The binder covered a mostly helical face of its target, a hemerythrin-like metal-binding domain-containing protein from Chromatiaceae. Small and nonpolar side chains lined the middle of this face, with charged ones around its edges.

Target sequence: MASSVAWRNRWLLGIDRLDLEHCELIELFNRVVEADPDPGRTAGTTTPTPINHRVETEQLARLEVLIEALRRHFRAEEEFLSSIGYPNYPEHMSEHALHLAELVDLLRRLKIGQEKDQLQRIDDEDLMFMRNWLVNHIAEEQRVARYYFEQLGVGATGDDRGVRYSALPRSGASAAEPPSDLP

Starting binder, a 63-residue minibinder: MVRKEIKEIFKEHPALSFEDIEELEELAKFFGELYNSSKDSDALIVGYAIIEYLDRVKDIKKK

Modelled complex:
């Protein structure tokens, strides 16, 4: 069974908009996983109820919200990459497009089931695919952050850049990993 | 989901690198026709991905 993702402070890029969006995406994914807060949702019910698909319908709605948040995030990230001249940023665009397409296809298949009164939960394989993709995406964006700060002349030799890192509030910094360990 | 080798071929296609809208539109049509004849779901997903990519290219060019 796919599990929720706990946020890791080591994922912070030091770029406020992207960090907030990454945090939001993790929360939205967790809401998709947690759409069934009662694991025995329909199994123990002996009375006919008109809401037998309540959990599945809620999960579908949460998936739609996640997909739209991903679309907005990818557009913001692509604008950022273009603005800083990130090398090979079309590769990022193509990865984003492919992932969105995979999720749109999942949504299409679920909606077909809904139209036939056969809506099902998102299976664990699809949830694990979504989870792993999201975590890997966030981790890979460290390379974008490294490129950005190096271009500003704030790499390992220009310590004024550390001020910008430390000027960003990191709510977990008091007990969490220091950002200086990030690649 | 989409097979790894298909994913890599899509990401490295020259039309994506050059933002050639007409070539991308022809590519989307090709994968749509491939899906219609083969029912290969990977072809459908790649077609969706090209459309998403086209929307971004067109949006960028408006700026």

The binder's third helix lay across the target from Arg75 to Arg108, while its first helix met the target's Ser94, Glu95 and Leu98. All structures and binding effects here were computed rather than measured, and may be mistaken. Every mutation was made in the binder, starting from the best design so far.

## Mutant 1: M1F and R56K

Our calculations indicated that M1F with R56K disfavored complex formation. Met1 had touched the target's Glu102, Asp126 and Phe129, while Arg56 had formed a salt bridge with its Glu78. Lysine kept the positive charge, but the mutant could not be placed reliably, leaving the cause unclear. Neither mutation was kept.

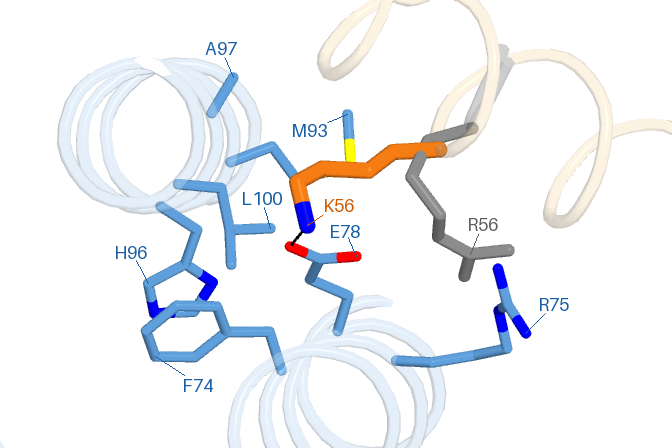
R56K near the target's Arg75 and Glu78, with the old side chain gray, the new one orange and target residues blue. The close-ups each come from a single predicted structure, whose polar contacts are dashed; only those that persist from model to model count as bonds in the text.

## Mutant 2: A49I and E52D

Given A49I and E52D, the model expected greatly diminished binding. Ala49 had rested against the target's Leu98, and Glu52 had paired with its Arg71. No dependable complex emerged. Isoleucine may have crowded a tight spot, or the shorter aspartate may have drawn charge toward nonpolar surface. Both were dropped.

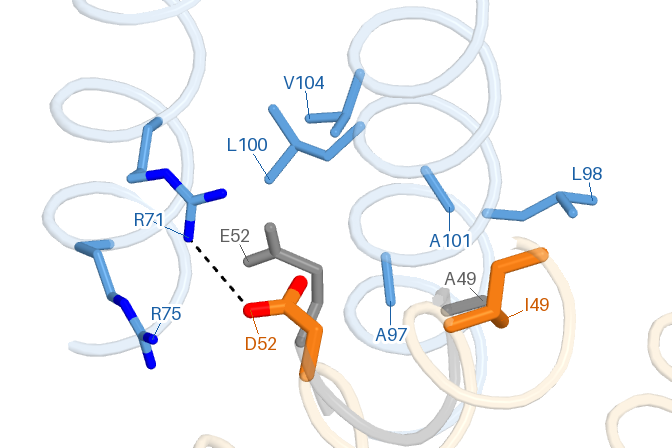
A49I and E52D with the target's Arg71, Ala97, Leu98 and Leu100.

## Mutant 3: V2M and E52K

The V2M and E52K variant was predicted to be a far weaker binder than the best design so far. Val2 had hydrogen-bonded through its backbone to the target's Glu102. Lys52 would have brought a positive charge near the target's Arg71, suggesting repulsion, although the mutant's placement was too uncertain to tell. The starting design remained.

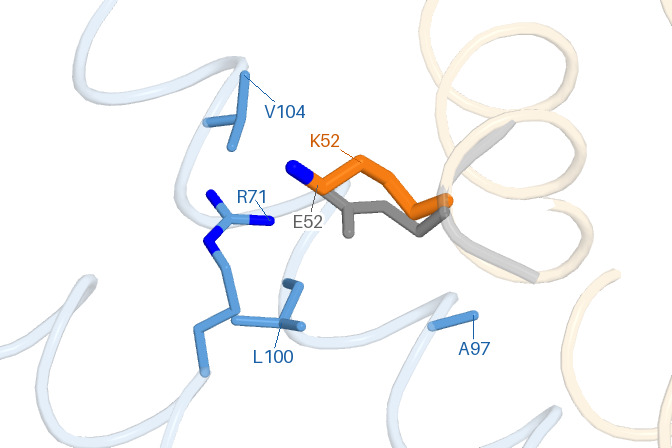
E52K, overlaid on the earlier pose, near the target's Arg71, Ala97 and Leu100.

## Mutant 4: F10Y and K63Q

With F10Y and K63Q adopted, the target was expected to be held more tightly. Tyr10 preserved phenylalanine's contacts with the target's Ser94 and Leu98 and added a hydrogen bond to the Ser94 backbone. The binder's Leu16 also reached that serine, while Gln63 gave up a salt bridge to the target's Glu79. The new hydrogen bond was a plausible source of the gain, though it was not isolated. Both mutations were carried forward.

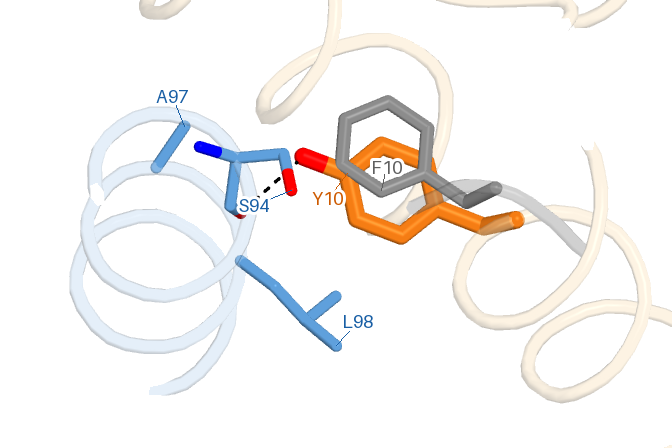
F10Y beside the target's Ser94, Ala97 and Leu98.

## Mutant 5: Y53H

Compared with the best design so far, Y53H produced much looser predicted binding. Tyr53 had covered the target's Met93 and Ser94, whereas histidine reached only Met93. The binder's Asp59 gained contact with the target's Arg75, but Tyr10 lost its hydrogen bond and Leu16 its contact. The larger ring apparently helped seat the neighboring binder helix too, and tyrosine stayed.

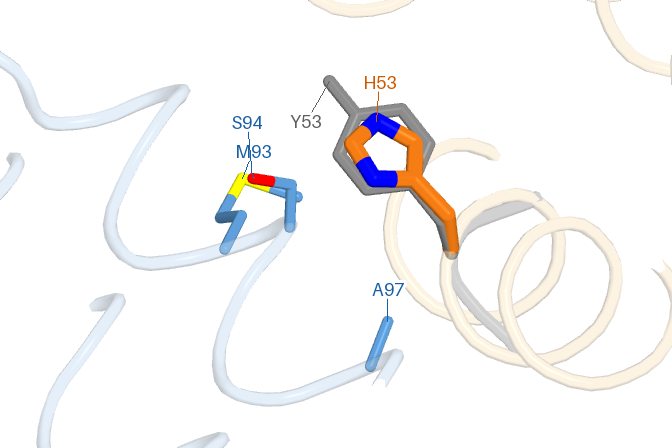
Y53H near the target's Met93, Ser94 and Ala97, with the old binder overlaid on the new pose.

## Mutant 6: F18A and R56E

For this binder, F18A with R56E was predicted to hinder binding severely. Phe18 had made no lasting target contact, though it may have supported the binder's fold. Glu56 would have faced the target's Glu78, turning attraction into likely repulsion. Without a credible complex neither idea could be checked, and both mutations were discarded.

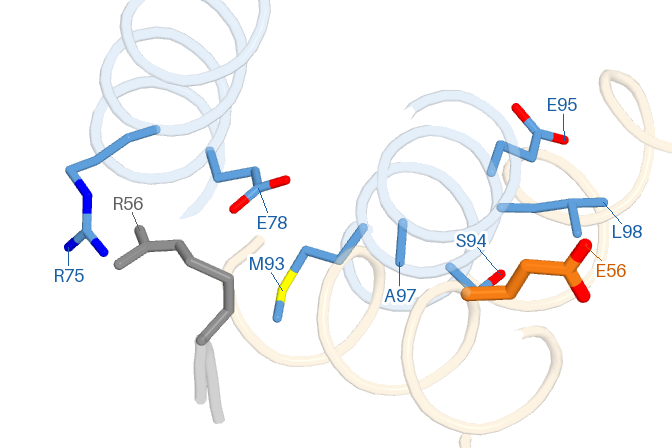
R56E, overlaid on the earlier pose, near the target's Arg75 and Glu78.

## Mutant 7: K11R and E52I

Our calculations indicated that K11R with E52I favored complex formation. Lys11 had been touching the target's Leu98, and arginine instead formed a salt bridge with its Glu95. Ile52 surrendered the salt bridge to the target's Arg71 but extended its contact from Ala97 to Leu100 and Ala101, a nonpolar patch suited to a hydrocarbon side chain. The binder's Asp59 also lost a salt bridge to the target's Arg75. Either mutation could have supplied the gain, and both were retained.

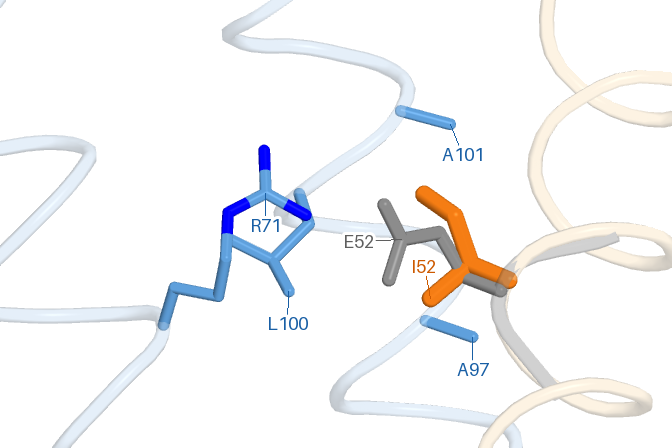
E52I among the target's Arg71, Ala97, Leu100 and Ala101.

## Mutant 8: I45F and Y53A

Given I45F and Y53A, the model expected sharply diminished binding. Phe45 still touched the target's Ala101 and Glu102 but exchanged Asp105 for Leu98. Ala53 only grazed the target's Met93 and Ala97, and the binder shifted. Removing the ring at 53 was a likely cause, given mutant 5, though Phe45 may have contributed. Neither was kept.

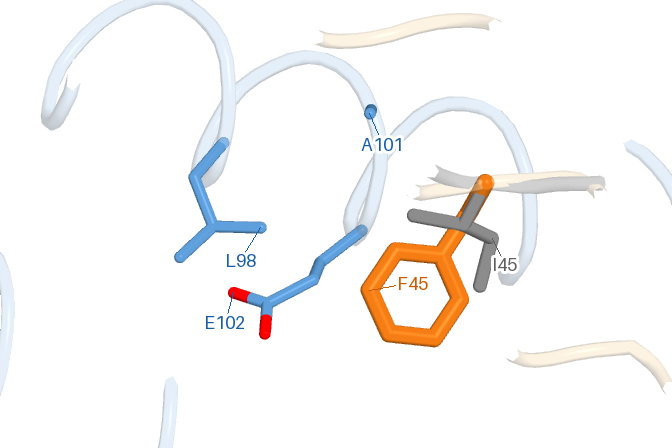
I45F near the target's Leu98, Ala101 and Glu102, with the old binder overlaid on the new pose.

## Mutant 9: Y10H

The Y10H variant was modelled as a much weaker binder than the best design so far. Histidine still touched the target's Ser94 but lost the backbone hydrogen bond and the Leu98 contact. Despite new contacts from the binder's Ile6 and Phe18, its Lys7 and Arg11 lost salt bridges to the target's Glu102 and Glu95. Tyrosine's longer reach seemed to anchor the first helix, and it stayed.

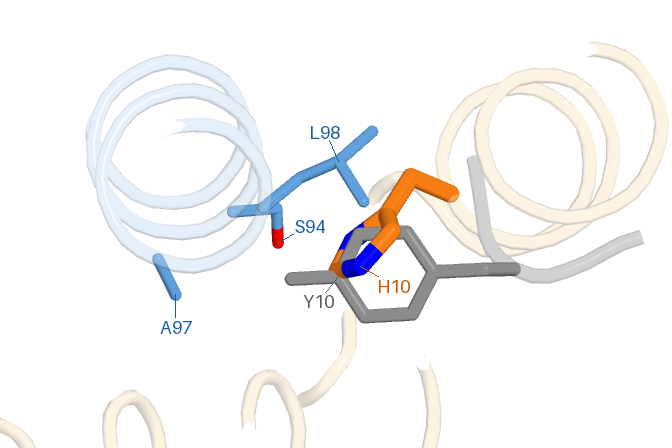
Y10H beside the target's Ser94, Ala97 and Leu98.

## Mutant 10: I52L and R56V

With I52L and R56V adopted, the target was expected to be held far more weakly. Leucine altered the shape facing the target's Ala97, Leu100 and Ala101. Valine could replace neither Arg56's salt bridge to the target's Glu78 nor its hydrogen bond to the Arg75 backbone. No trustworthy arrangement was found to separate these effects, and both were dropped.

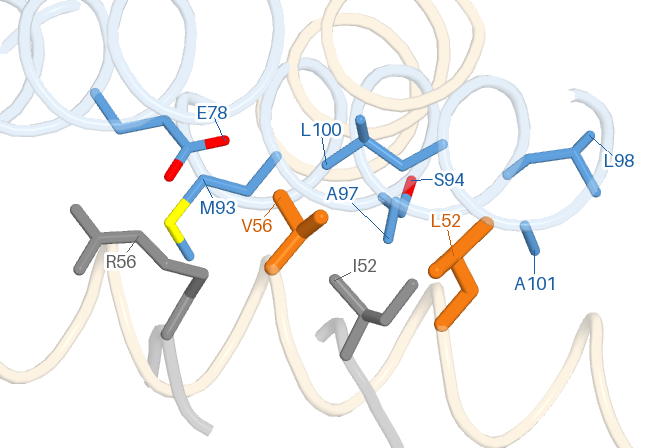
I52L and R56V, overlaid on the earlier pose, near the target's Glu78, Ala97 and Leu100.

## Mutant 11: P14M

P14M produced tighter predicted binding than the best design so far. Proline had made no consistent target contact, whereas methionine reached the target's Ser94, which the binder's Leu16 now left. The binder's Met1 also gained contact with the target's Phe129, and Val2 regained its hydrogen bond to Glu102. The longer, flexible side chain probably filled space at the interface edge, and removing proline may have eased the first helix. P14M was carried forward.

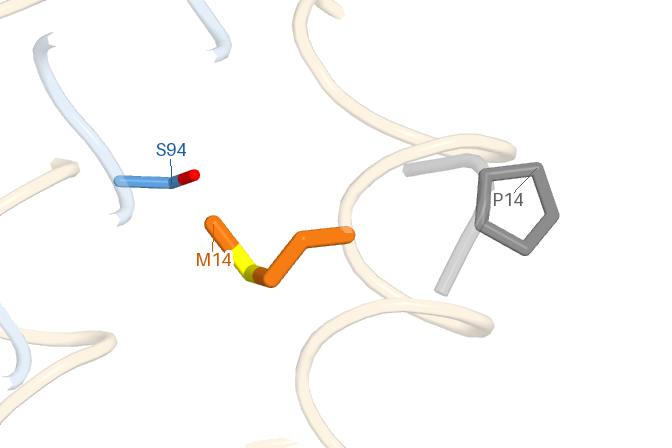
P14M beside the target's Ser94, with the old binder overlaid on the new pose.

## Mutant 12: I45V

For this binder, I45V was predicted to be roughly binding-neutral. Valine touched the same target residues, Ala101, Glu102 and Asp105, so isoleucine's extra carbon apparently added little. Ile45 remained.

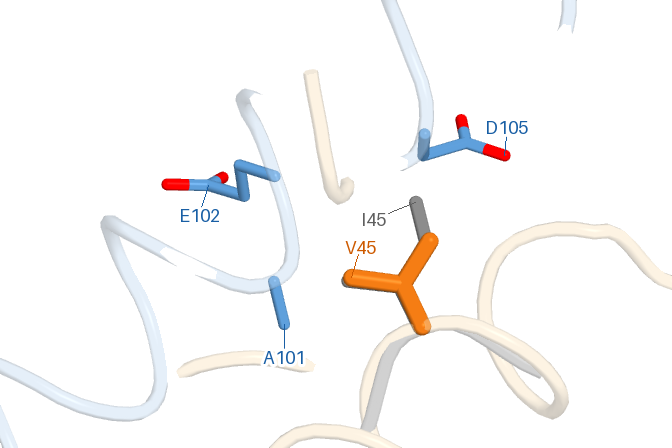
I45V against the target's Ala101, Glu102 and Asp105.

## Mutant 13: I45N

Our calculations indicated that I45N was about neutral toward complex formation. Asparagine let go of the target's Ala101 and Glu102 but hydrogen-bonded to its Asp105. At this partly polar site, the bond may have offset the lost packing. Ile45 again remained.

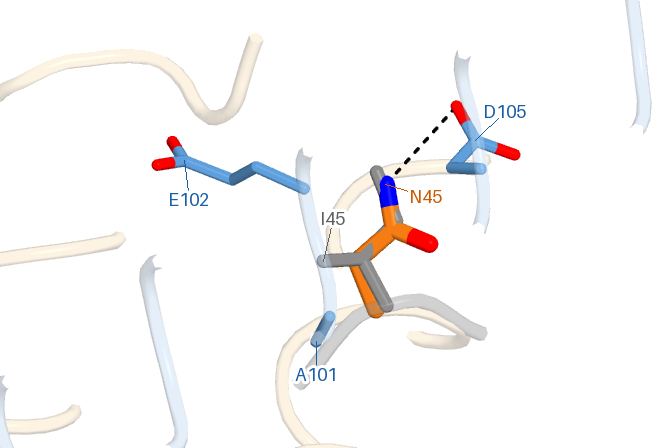
I45N near the target's Ala101, Glu102 and Asp105.

## Mutant 14: F18R and R56V

Given F18R and R56V, the model expected greatly diminished binding. By now the binder's Phe18 lay against the target's Pro90 and Glu91, so this pair replaced both a contacting ring and the partner of the target's Glu78. As with the earlier Val56 mutant, the binder could not be positioned with confidence. Both mutations were discarded.

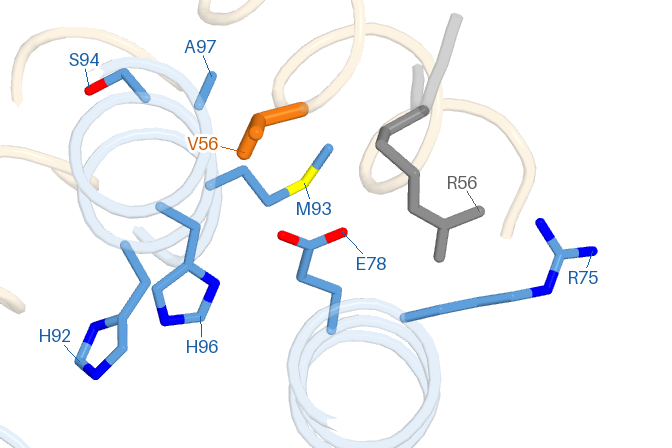
R56V, overlaid on the earlier pose, near the target's Arg75, Glu78 and Met93.

## Mutant 15: F18R and Y53W

The F18R and Y53W variant was predicted to be a far weaker binder than the best design so far. Trp53 kept contact with the target's Pro90, Met93 and Ser94, adding Ala97 and a hydrogen bond to the Pro90 backbone. The binder's Leu44 also reached the target's Arg108. However, Arg18 made no lasting contact, and the binder's Met1 and Val2 came away. Richer contacts at one position did not ensure a better design, and neither mutation was kept.

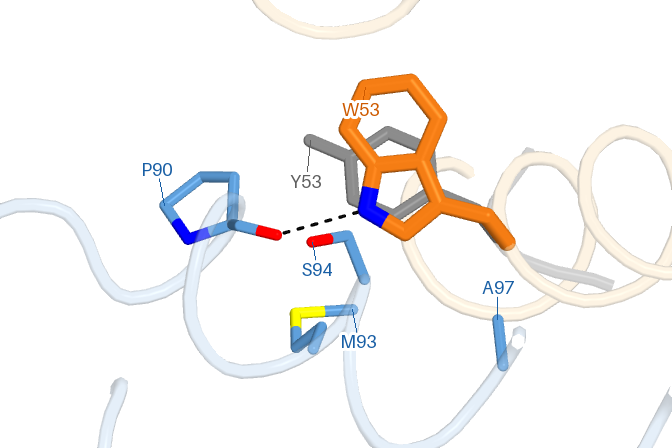
Y53W against the target's Pro90, Met93, Ser94 and Ala97.

## Mutant 16: Y10D and R11D

With Y10D and R11D adopted, the target was expected to be held much more weakly. The binder lost Tyr10's grip on the target's Ser94 and Leu98, along with Arg11's salt bridge to Glu95. Neither aspartate found a stable partner, and the binder shifted. Short, negative side chains probably suited this nonpolar and acidic surface poorly. Both were dropped.

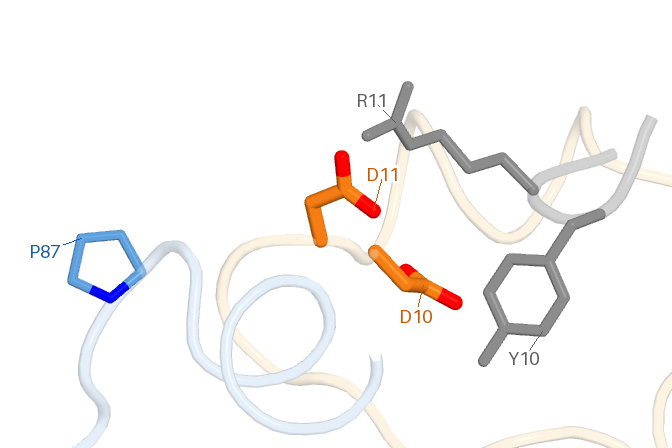
Y10D and R11D with the target's Pro87, the old binder overlaid on the new pose.

## Mutant 17: Y48F and Y53K

Y48F with Y53K produced much looser predicted binding than the best design so far. Phe48 kept contact with the target's Ala101 and Val104 and added Asp105 and Arg108. Lys53 touched the target's Met93 and hydrogen-bonded to Ser94 but left Pro90, while the binder's Arg56 lost its bond to the Arg75 backbone. Losing the ring at 53 was the likelier cause, though unproven. Neither was kept.

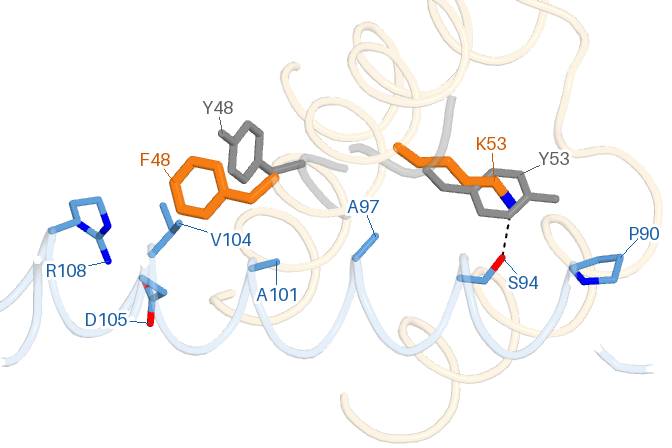
Y48F and Y53K with the target's Pro90, Ser94, Ala101 and Val104.

## Mutant 18: R56S and Q63Y

For this binder, R56S with Q63Y was predicted to be essentially binding-neutral. Serine lost contact with the target's Arg75 but hydrogen-bonded to its Glu78. Gln63 had only brushed the target's Glu79, and tyrosine made no lasting contact. A positive charge at 56 therefore seemed dispensable, perhaps because serine still engaged Glu78 without placing like charge beside Arg75. Neither mutation was adopted.

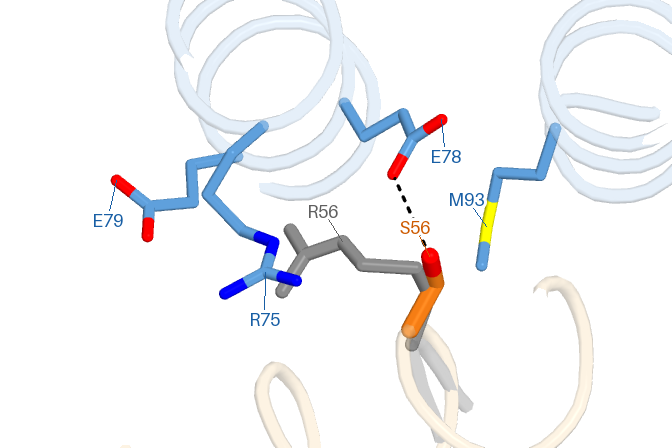
R56S near the target's Arg75, Glu78 and Met93.

## What the target wanted

The best design overall was mutant 11, carrying F10Y, K11R, P14M, E52I and K63Q. It had a confidently modelled interface and was predicted to bind far better than the start.

Final sequence: MVRKEIKEIYREHMALSFEDIEELEELAKFFGELYNSSKDSDALIVGYAIIIYLDRVKDIKKQ

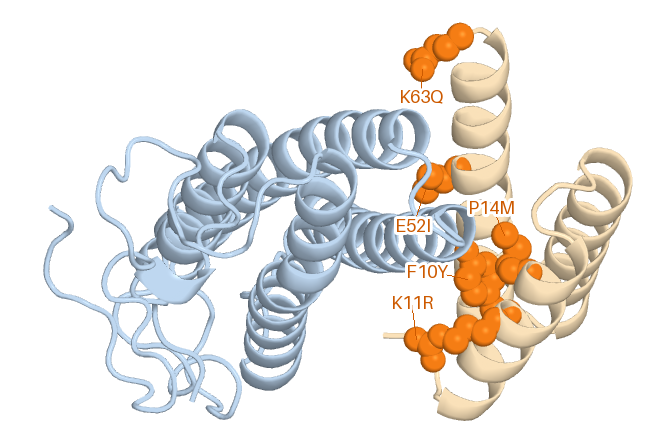
The final complex, with the target pale blue, the binder pale orange and side chains that differed from the start as orange spheres.

The predictions favored covering the target's Met93 to Ala101 stretch with aromatic and nonpolar side chains. Binder positions 10 and 53 had the clearest support, both preferring tyrosine to histidine, with Tyr10 also bonding to the target's Ser94 backbone. Methionine at 14 extended this cover. Isoleucine at 52 and arginine at 11 were favored as a pair, meeting the target's nonpolar patch and Glu95 respectively.

At the edges, binder position 45 accepted isoleucine, valine or asparagine. Position 56 fared best with arginine or serine, each engaging the target's Glu78, though the mutant containing lysine did worse.

The predictions argued against smaller side chains at binder positions 10 and 53. They also cautioned against acidic residues at 10, 11 or 56, valine at 56, and replacing Ala49 or Phe18, although that evidence came only from paired mutations.